The target was cell division protein BolA from Erwiniaceae, possibly a single domain of it.

Target sequence: MKDSEIKKLLITSLPLEKVYVSSDSSNYFKIIAVGKIFSKLNYVQKQQLIYKQLAKYISNNTIHAISIKTYTPEEWSSNKEIGNF

Starting antibody Fv (heavy chain H: and light chain L:, each numbered sequentially; target residues carry no prefix): VH: EVKLVESGGGLVAPGGSLKLSCAASGFTFSDSFMSWVRQTPEKRLEWVAYILDPPSATYYPDTVKGRFTISRDNAKNTLYLQMSSLKSEDTAIYYCIRFEGDERYWGQGTTLTVSS VL: DVLMTQTPLSLPVSLGDQASISCRSSQTLLLSEGYTKLEWYLQKPGQSPKLLIYRASNRASGVPDRFSGSGSGTDFTLKISRVEAEDLGVYYCFQTKKFPLTFGGGTKLEIK

Modelled complex:
Amino acid sequence: MKDSEIKKLLITSLPLEKVYVSSDSSNYFKIIAVGKIFSKLNYVQKQQLIYKQLAKYISNNTIHAISIKTYTPEEWSSNKEIGNF
Amino acid sequence: EVKLVESGGGLVAPGGSLKLSCAASGFTFSDSFMSWVRQTPEKRLEWVAYILDPPSATYYPDTVKGRFTISRDNAKNTLYLQMSSLKSEDTAIYYCIRFEGDERYWGQGTTLTVSS
Amino acid sequence: DVLMTQTPLSLPVSLGDQASISCRSSQTLLLSEGYTKLEWYLQKPGQSPKLLIYRASNRASGVPDRFSGSGSGTDFTLKISRVEAEDLGVYYCFQTKKFPLTFGGGTKLEIK
């Protein structure tokens, strides 16, 4: 599964401001998502929201493993390390 | 066939309350992201509420925050909008909307009139 | 908030004319490679709004190919190559990138 396909799924399903997807291989993905939608969610709920969009591909082994980081727009803009993207 | 049918609109005095319903069929309601959008008499479209489930969370613009509550009953396939402290500017047709990927499904609308 | 500005407010046409409607956002709606969170709707008299274009340039199912959307970032255009009577109504742009979700003010397409 390509990075761009994961990005499309997340972008089309959720009101997000930024989505970054990278992989060390086609089956291991790192995801960063930025949006106000995360402001009312705890850590587990943020994971659930992203996993829900990808669940079909995880269950059929098209995606082997994912690492998810989520940010509100305020968290994103105030972090110097994030701002270097 | 996706079907959304709003009801519960009517005439309400300023400061009053009203609860709208949206009956849903033709899709798995419990997995869907749902929203309310209103259309003013001037034909402006305004988003007023959005609900996730799961995880359960609700979102509102500042214009209705604290006065409106979106909720859902997944056992009854029904979306709700509880409105309180109603103002004349809340007069509108209220549409129930299903968000599904790139697709958008709108109901026929139900009319709220807040008379001064 | 993302302000959505449509021009013109009213667009009188003759049947068979080309029509062009503009929408401008106060912030970029572009997220990634070809993904722009901009939609176009048509509301015919007495009906609910119906999706015409998603992600700035993709026609929704059943929408005739005389409708085309273009633009990225902040400037968007909806074109109708030959206006038919069924195309009359109010057109709205809508952004789904940032809360609050916001619509343009509408453009009424009407007969001269």

All structures and changes in binding were computed by a model that scored predicted interfaces, and none was measured.

## Variant 1: L:Y35F

L:Y35F was a poorer predicted binder than the starting design, which remained the baseline. The CDR-L1 tyrosine had rested against K8 and I11 on a target helix. Phenylalanine keeps the ring and drops only the hydroxyl, yet the model could not place this variant reliably. The tyrosine's contacts did not explain that sensitivity.

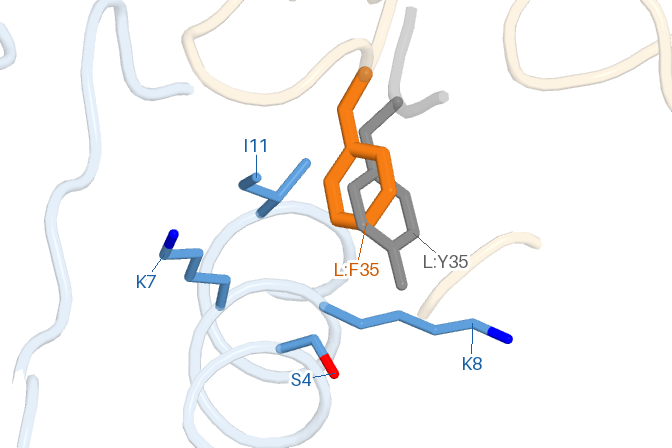
L:Y35F near target S4, K7, K8 and I11, with the old side chain in gray, the new one in orange and target residues in blue. The close-ups each come from a single predicted structure, whose polar contacts are dashed; the text counts only contacts that most of the models share.

## Variant 2: H:P54I/L:L31V

H:P54I/L:L31V came out far ahead in the prediction and became the baseline. In CDR-H2, the proline had only grazed K52, whereas isoleucine packed against Q45. The neighboring contacts shifted too: H:D53 formed a salt bridge with K52 and H:L52 reached L41, while H:P55 lost L41, Q45 and L49. In CDR-L1, valine kept the leucine's contacts with I11 and E17 and added K18.

Removing a proline may have freed CDR-H2 to settle differently, and the shorter valine may have let CDR-L1 sit closer. Neither mutation was tested alone, so the gain belonged to the pair.

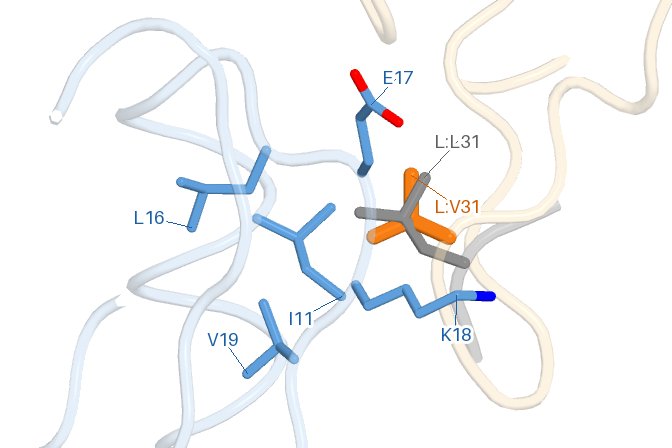
L:L31V beside target I11, L16, E17, K18 and V19.

## Variant 3: L:K97D

Predicted affinity decreased sharply with L:K97D, which was discarded. The CDR-L3 lysine had lain against E17, and the aspartate variant gave no dependable complex. A short acidic side chain would probably lose that packing and also repel the glutamate.

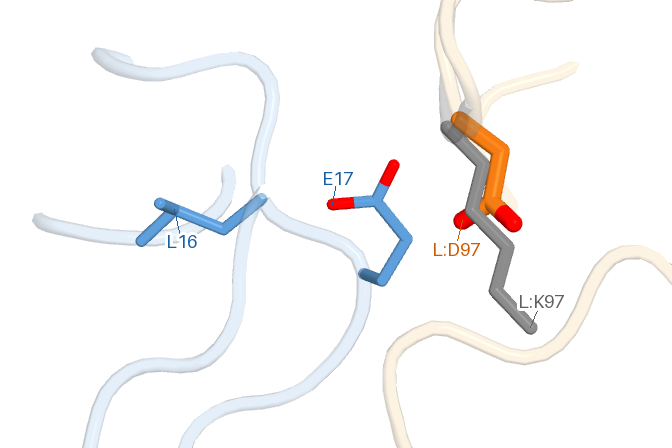
L:K97D next to target L16 and E17.

## Variant 4: H:G101L/L:V31H

H:G101L/L:V31H was far inferior by the score, and the baseline stood. The CDR-H3 glycine had skimmed T12 and S13, and L:V31 had packed against I11, E17 and K18. The variant's binding mode was uncertain. Both mutations added bulk close to the target, so crowding was plausible, but this comparison could not separate their effects.

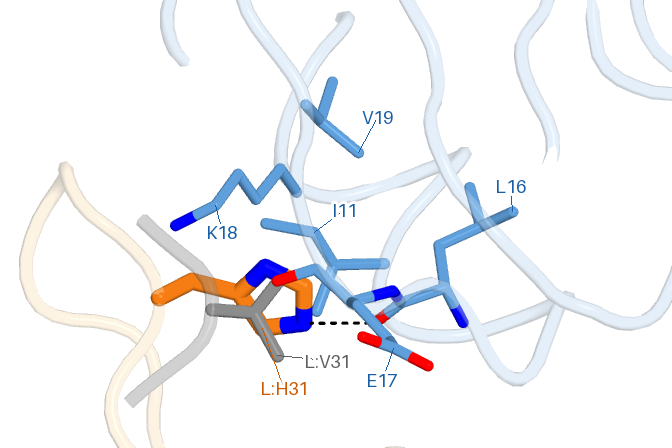
L:V31H with target I11 and L16 through V19.

## Variant 5: L:S32T

L:S32T was predicted to impair binding and was not kept. The CDR-L1 serine had hydrogen-bonded to the backbone of V19, in a target strand. Threonine lost that bond and made only glancing contact with K7, I11 and V19. Although it also carries a hydroxyl, its extra methyl may have prevented the required orientation.

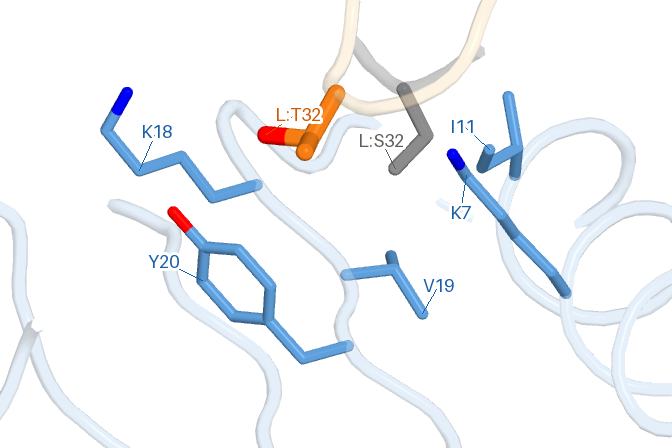
L:S32T near target K7, I11, K18, V19 and Y20.

## Variant 6: H:I54L

H:I54L left predicted binding essentially unchanged, so isoleucine stayed. Leucine packed against Q45 as isoleucine had, and H:L52 picked up a contact with L49. This CDR-H2 position appeared to accept either branching pattern in an aliphatic side chain of that size.

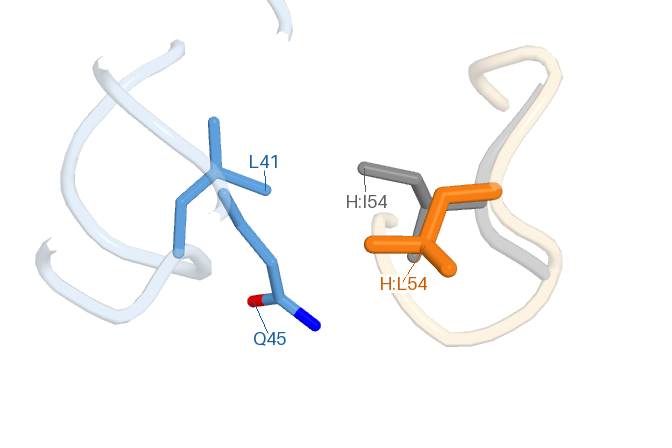
H:I54L beside target L41 and Q45.

## Variant 7: L:Y35F

L:Y35F, now made on the background of variant 2, was superior by the score and became the baseline. Phenylalanine preserved the tyrosine's packing on K8 and I11, and H:L52 gained contact with L49. A nonpolar ring suits isoleucine and the hydrocarbon stem of lysine, but that alone could not explain why the same mutation had scored worse in variant 1. Its effect evidently depended on H:P54I, L:L31V or both.

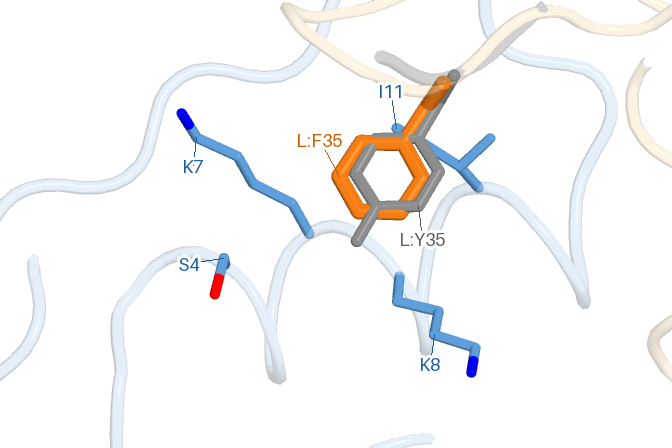
L:Y35F with target S4, K7, K8 and I11.

## Variant 8: H:Y59N/H:G101Y

H:Y59N/H:G101Y fell far behind in the prediction and was dropped. In CDR-H2, H:Y59 had hydrogen-bonded to the backbone of I37 and packed against I37 and K40, while H:G101 had lain lightly against T12 and S13. The model found no convincing arrangement for the variant. Asparagine probably lacked the tyrosine's reach and surface, and a ring in place of glycine may have crowded the target. Either change could have been responsible.

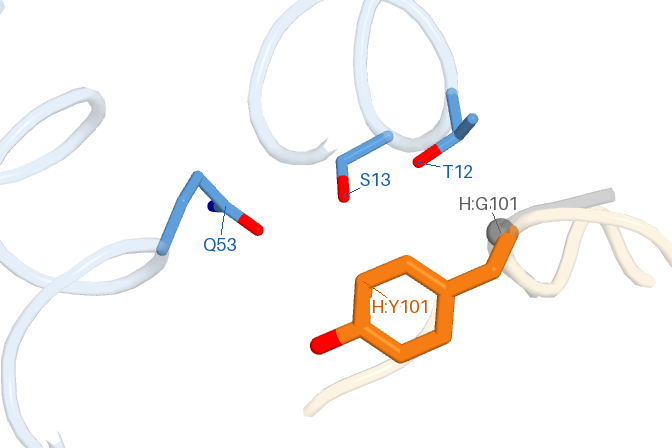
H:G101Y, overlaid on the earlier design's pose, near target T12, S13 and Q53.

## Variant 9: L:F35V/L:K98D

L:F35V/L:K98D was a much poorer predicted binder and was not adopted. Valine still contacted K8 and I11, though with a smaller side chain than phenylalanine. In CDR-L3, the lysine had packed against E17. Aspartate instead contacted G35 and K36 and hydrogen-bonded to the K36 backbone, but it placed a negative charge near E17. Repulsion, reduced nonpolar surface or both may have outweighed the new contacts.

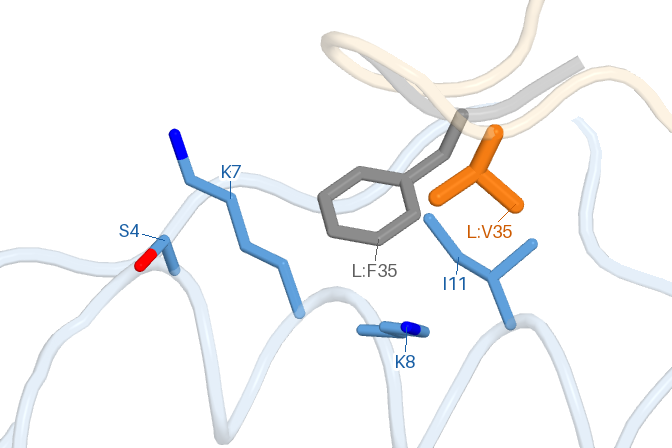
L:F35V facing target S4, K7, K8 and I11.

## Variant 10: H:Y50K/H:D102S

With H:Y50K/H:D102S, predicted affinity decreased greatly, and the baseline was retained. H:Y50 in CDR-H2 had packed on P15, and H:D102 in CDR-H3 on T12. The variant could not be positioned with confidence. Lysine would offer proline a charged, flexible partner in place of a flat ring, and serine might fall short of T12, but their separate costs were unknown.

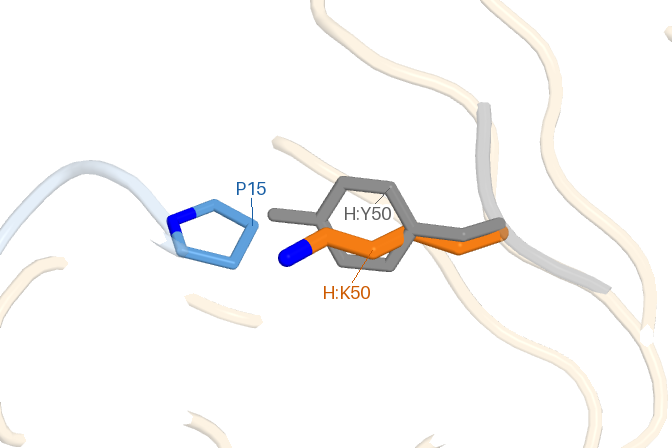
H:Y50K, superimposed on the earlier design's pose, beside target P15.

## Variant 11: H:E100Y

H:E100Y was inferior by the score and was set aside. Neither glutamate nor tyrosine at this CDR-H3 position touched the target consistently. Elsewhere, however, the backbone hydrogen bond between H:D31 and K52 disappeared, as did the packing of H:L52 on L49 and of L:R55 on T12. The effect was probably indirect, perhaps through altered loop shape.

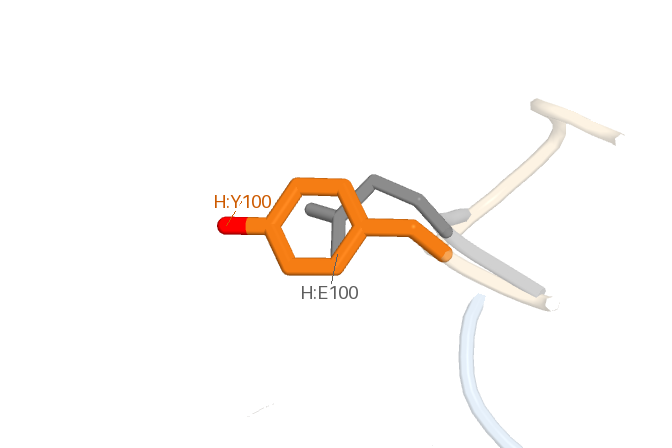
H:E100Y, with no target residue close enough to be drawn.

## Variant 12: L:V31T/L:F99L

L:V31T/L:F99L was predicted to impair binding severely and was not carried forward. In this baseline, L:V31 had contacted I11, L16, E17 and K18, and L:F99 in CDR-L3 had spanned P15, K36 and I37. No reliable binding geometry emerged for the variant. Threonine put a hydroxyl into a partly nonpolar site and leucine removed a broad ring, so either or both could have weakened packing.

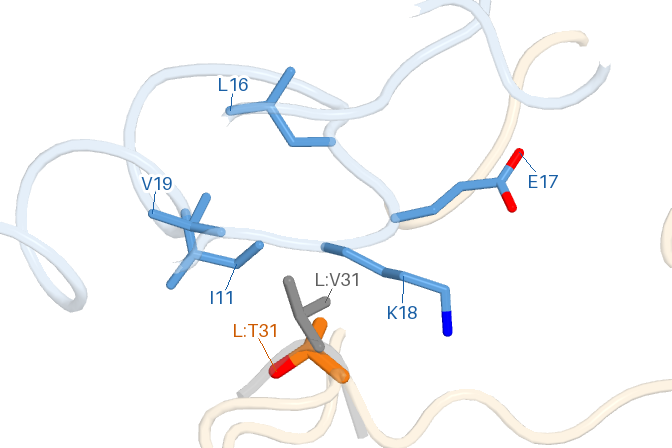
L:V31T near target I11, L16, E17, K18 and V19.

## Variant 13: L:R55K

L:R55K came out far behind in the prediction, so arginine remained. The CDR-L2 arginine had packed against T12 while lying near the like-charged K8. Lysine was also close to K8 and exchanged the packing for a hydrogen bond to T12. Arginine's flat, delocalized guanidinium group may have suited this site better, although the contacts did not account for so large a loss.

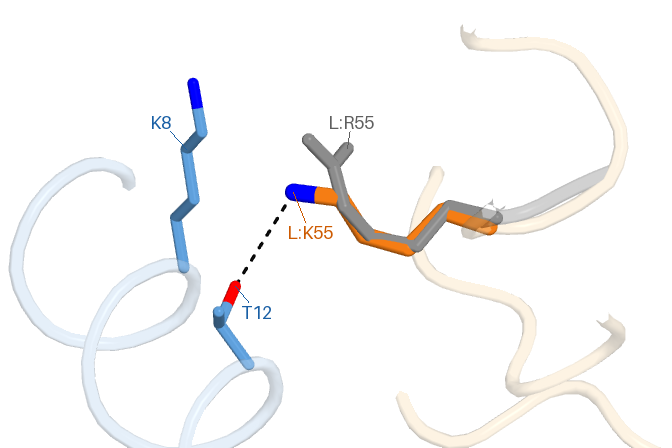
L:R55K with target K8 and T12.

## Variant 14: H:G101L

H:G101L alone caused a large decrease in predicted affinity and was rejected. Where glycine had just brushed T12 and S13, leucine packed on S13. H:D31 also gained a salt bridge with K52, and both H:D31 and H:D53 packed against that lysine. These added contacts did not explain the loss. CDR-H3 may have needed glycine's small size or backbone freedom, a reading consistent with variants 4 and 8.

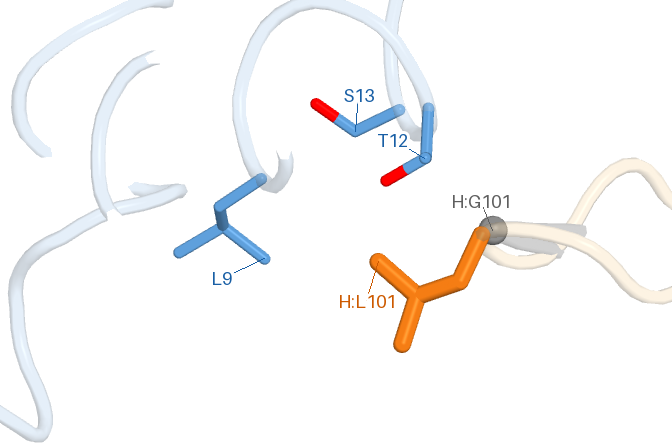
H:G101L next to target L9, T12 and S13.

## Variant 15: L:L101F

L:L101F was a better predicted binder and became the baseline. The CDR-L3 leucine had scarcely reached P15, whereas phenylalanine packed against it. Aromatic rings stack well on proline, and this contact probably outweighed the accompanying loss of L:R55 packing on T12.

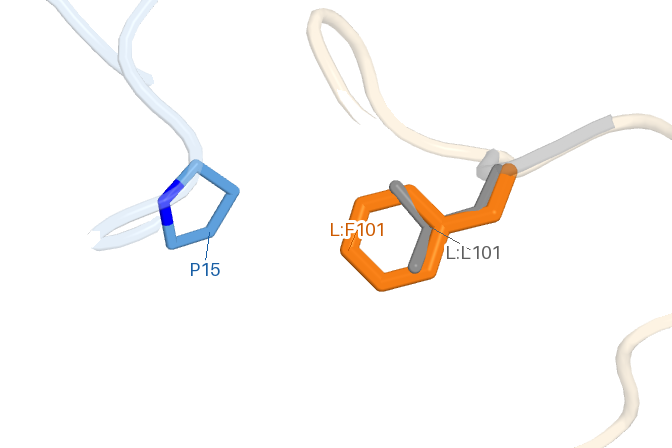
L:L101F beside target P15.

## Final design

Variant 15 was the best design overall. It carried H:P54I, L:L31V, L:Y35F and L:L101F, had a confidently modelled interface, and was a far better predicted binder than the starting Fv.

Final sequence: VH: EVKLVESGGGLVAPGGSLKLSCAASGFTFSDSFMSWVRQTPEKRLEWVAYILDIPSATYYPDTVKGRFTISRDNAKNTLYLQMSSLKSEDTAIYYCIRFEGDERYWGQGTTLTVSS VL: DVLMTQTPLSLPVSLGDQASISCRSSQTLLVSEGFTKLEWYLQKPGQSPKLLIYRASNRASGVPDRFSGSGSGTDFTLKISRVEAEDLGVYYCFQTKKFPFTFGGGTKLEIK

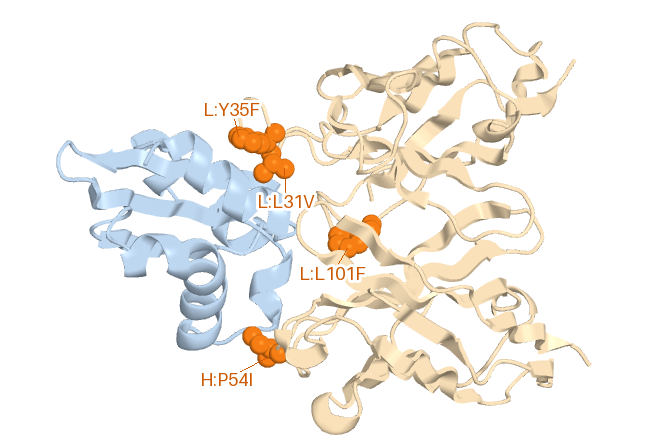
The final complex, with the target in pale blue, the binder in pale orange and the side chains that differ from the start as orange spheres.

## What the predictions favored

The predictions favored nonpolar packing around target I11 and P15. Near I11, this meant a compact valine at L:31 and, once H:P54I/L:L31V was present, phenylalanine at L:35. P15 was met by aromatic rings at L:99 and L:101, with H:Y50 also retained. On the heavy-chain side, H:F33 and H:L52 covered L14, I37, L41 and L49 between them, and either isoleucine or leucine at H:54 served against Q45.

The preferred polar groups were lysines at L:97 and L:98 beside E17, aspartate at H:53 opposite K52, serine at L:32 and arginine at L:55. H:Y59 and L:K37 hydrogen-bonded to the backbones of I37 and I11, respectively.

The predictions argued against acidic residues near E17, bulk at H:101, and tyrosine in place of H:E100. Replacements of H:Y50, H:Y59, H:D102, L:K98 and L:F99 scored poorly only as members of pairs, so the evidence for those positions was weaker. Even conservative exchanges such as L:S32T and L:R55K were disfavored, and additional contacts did not guarantee better predicted binding.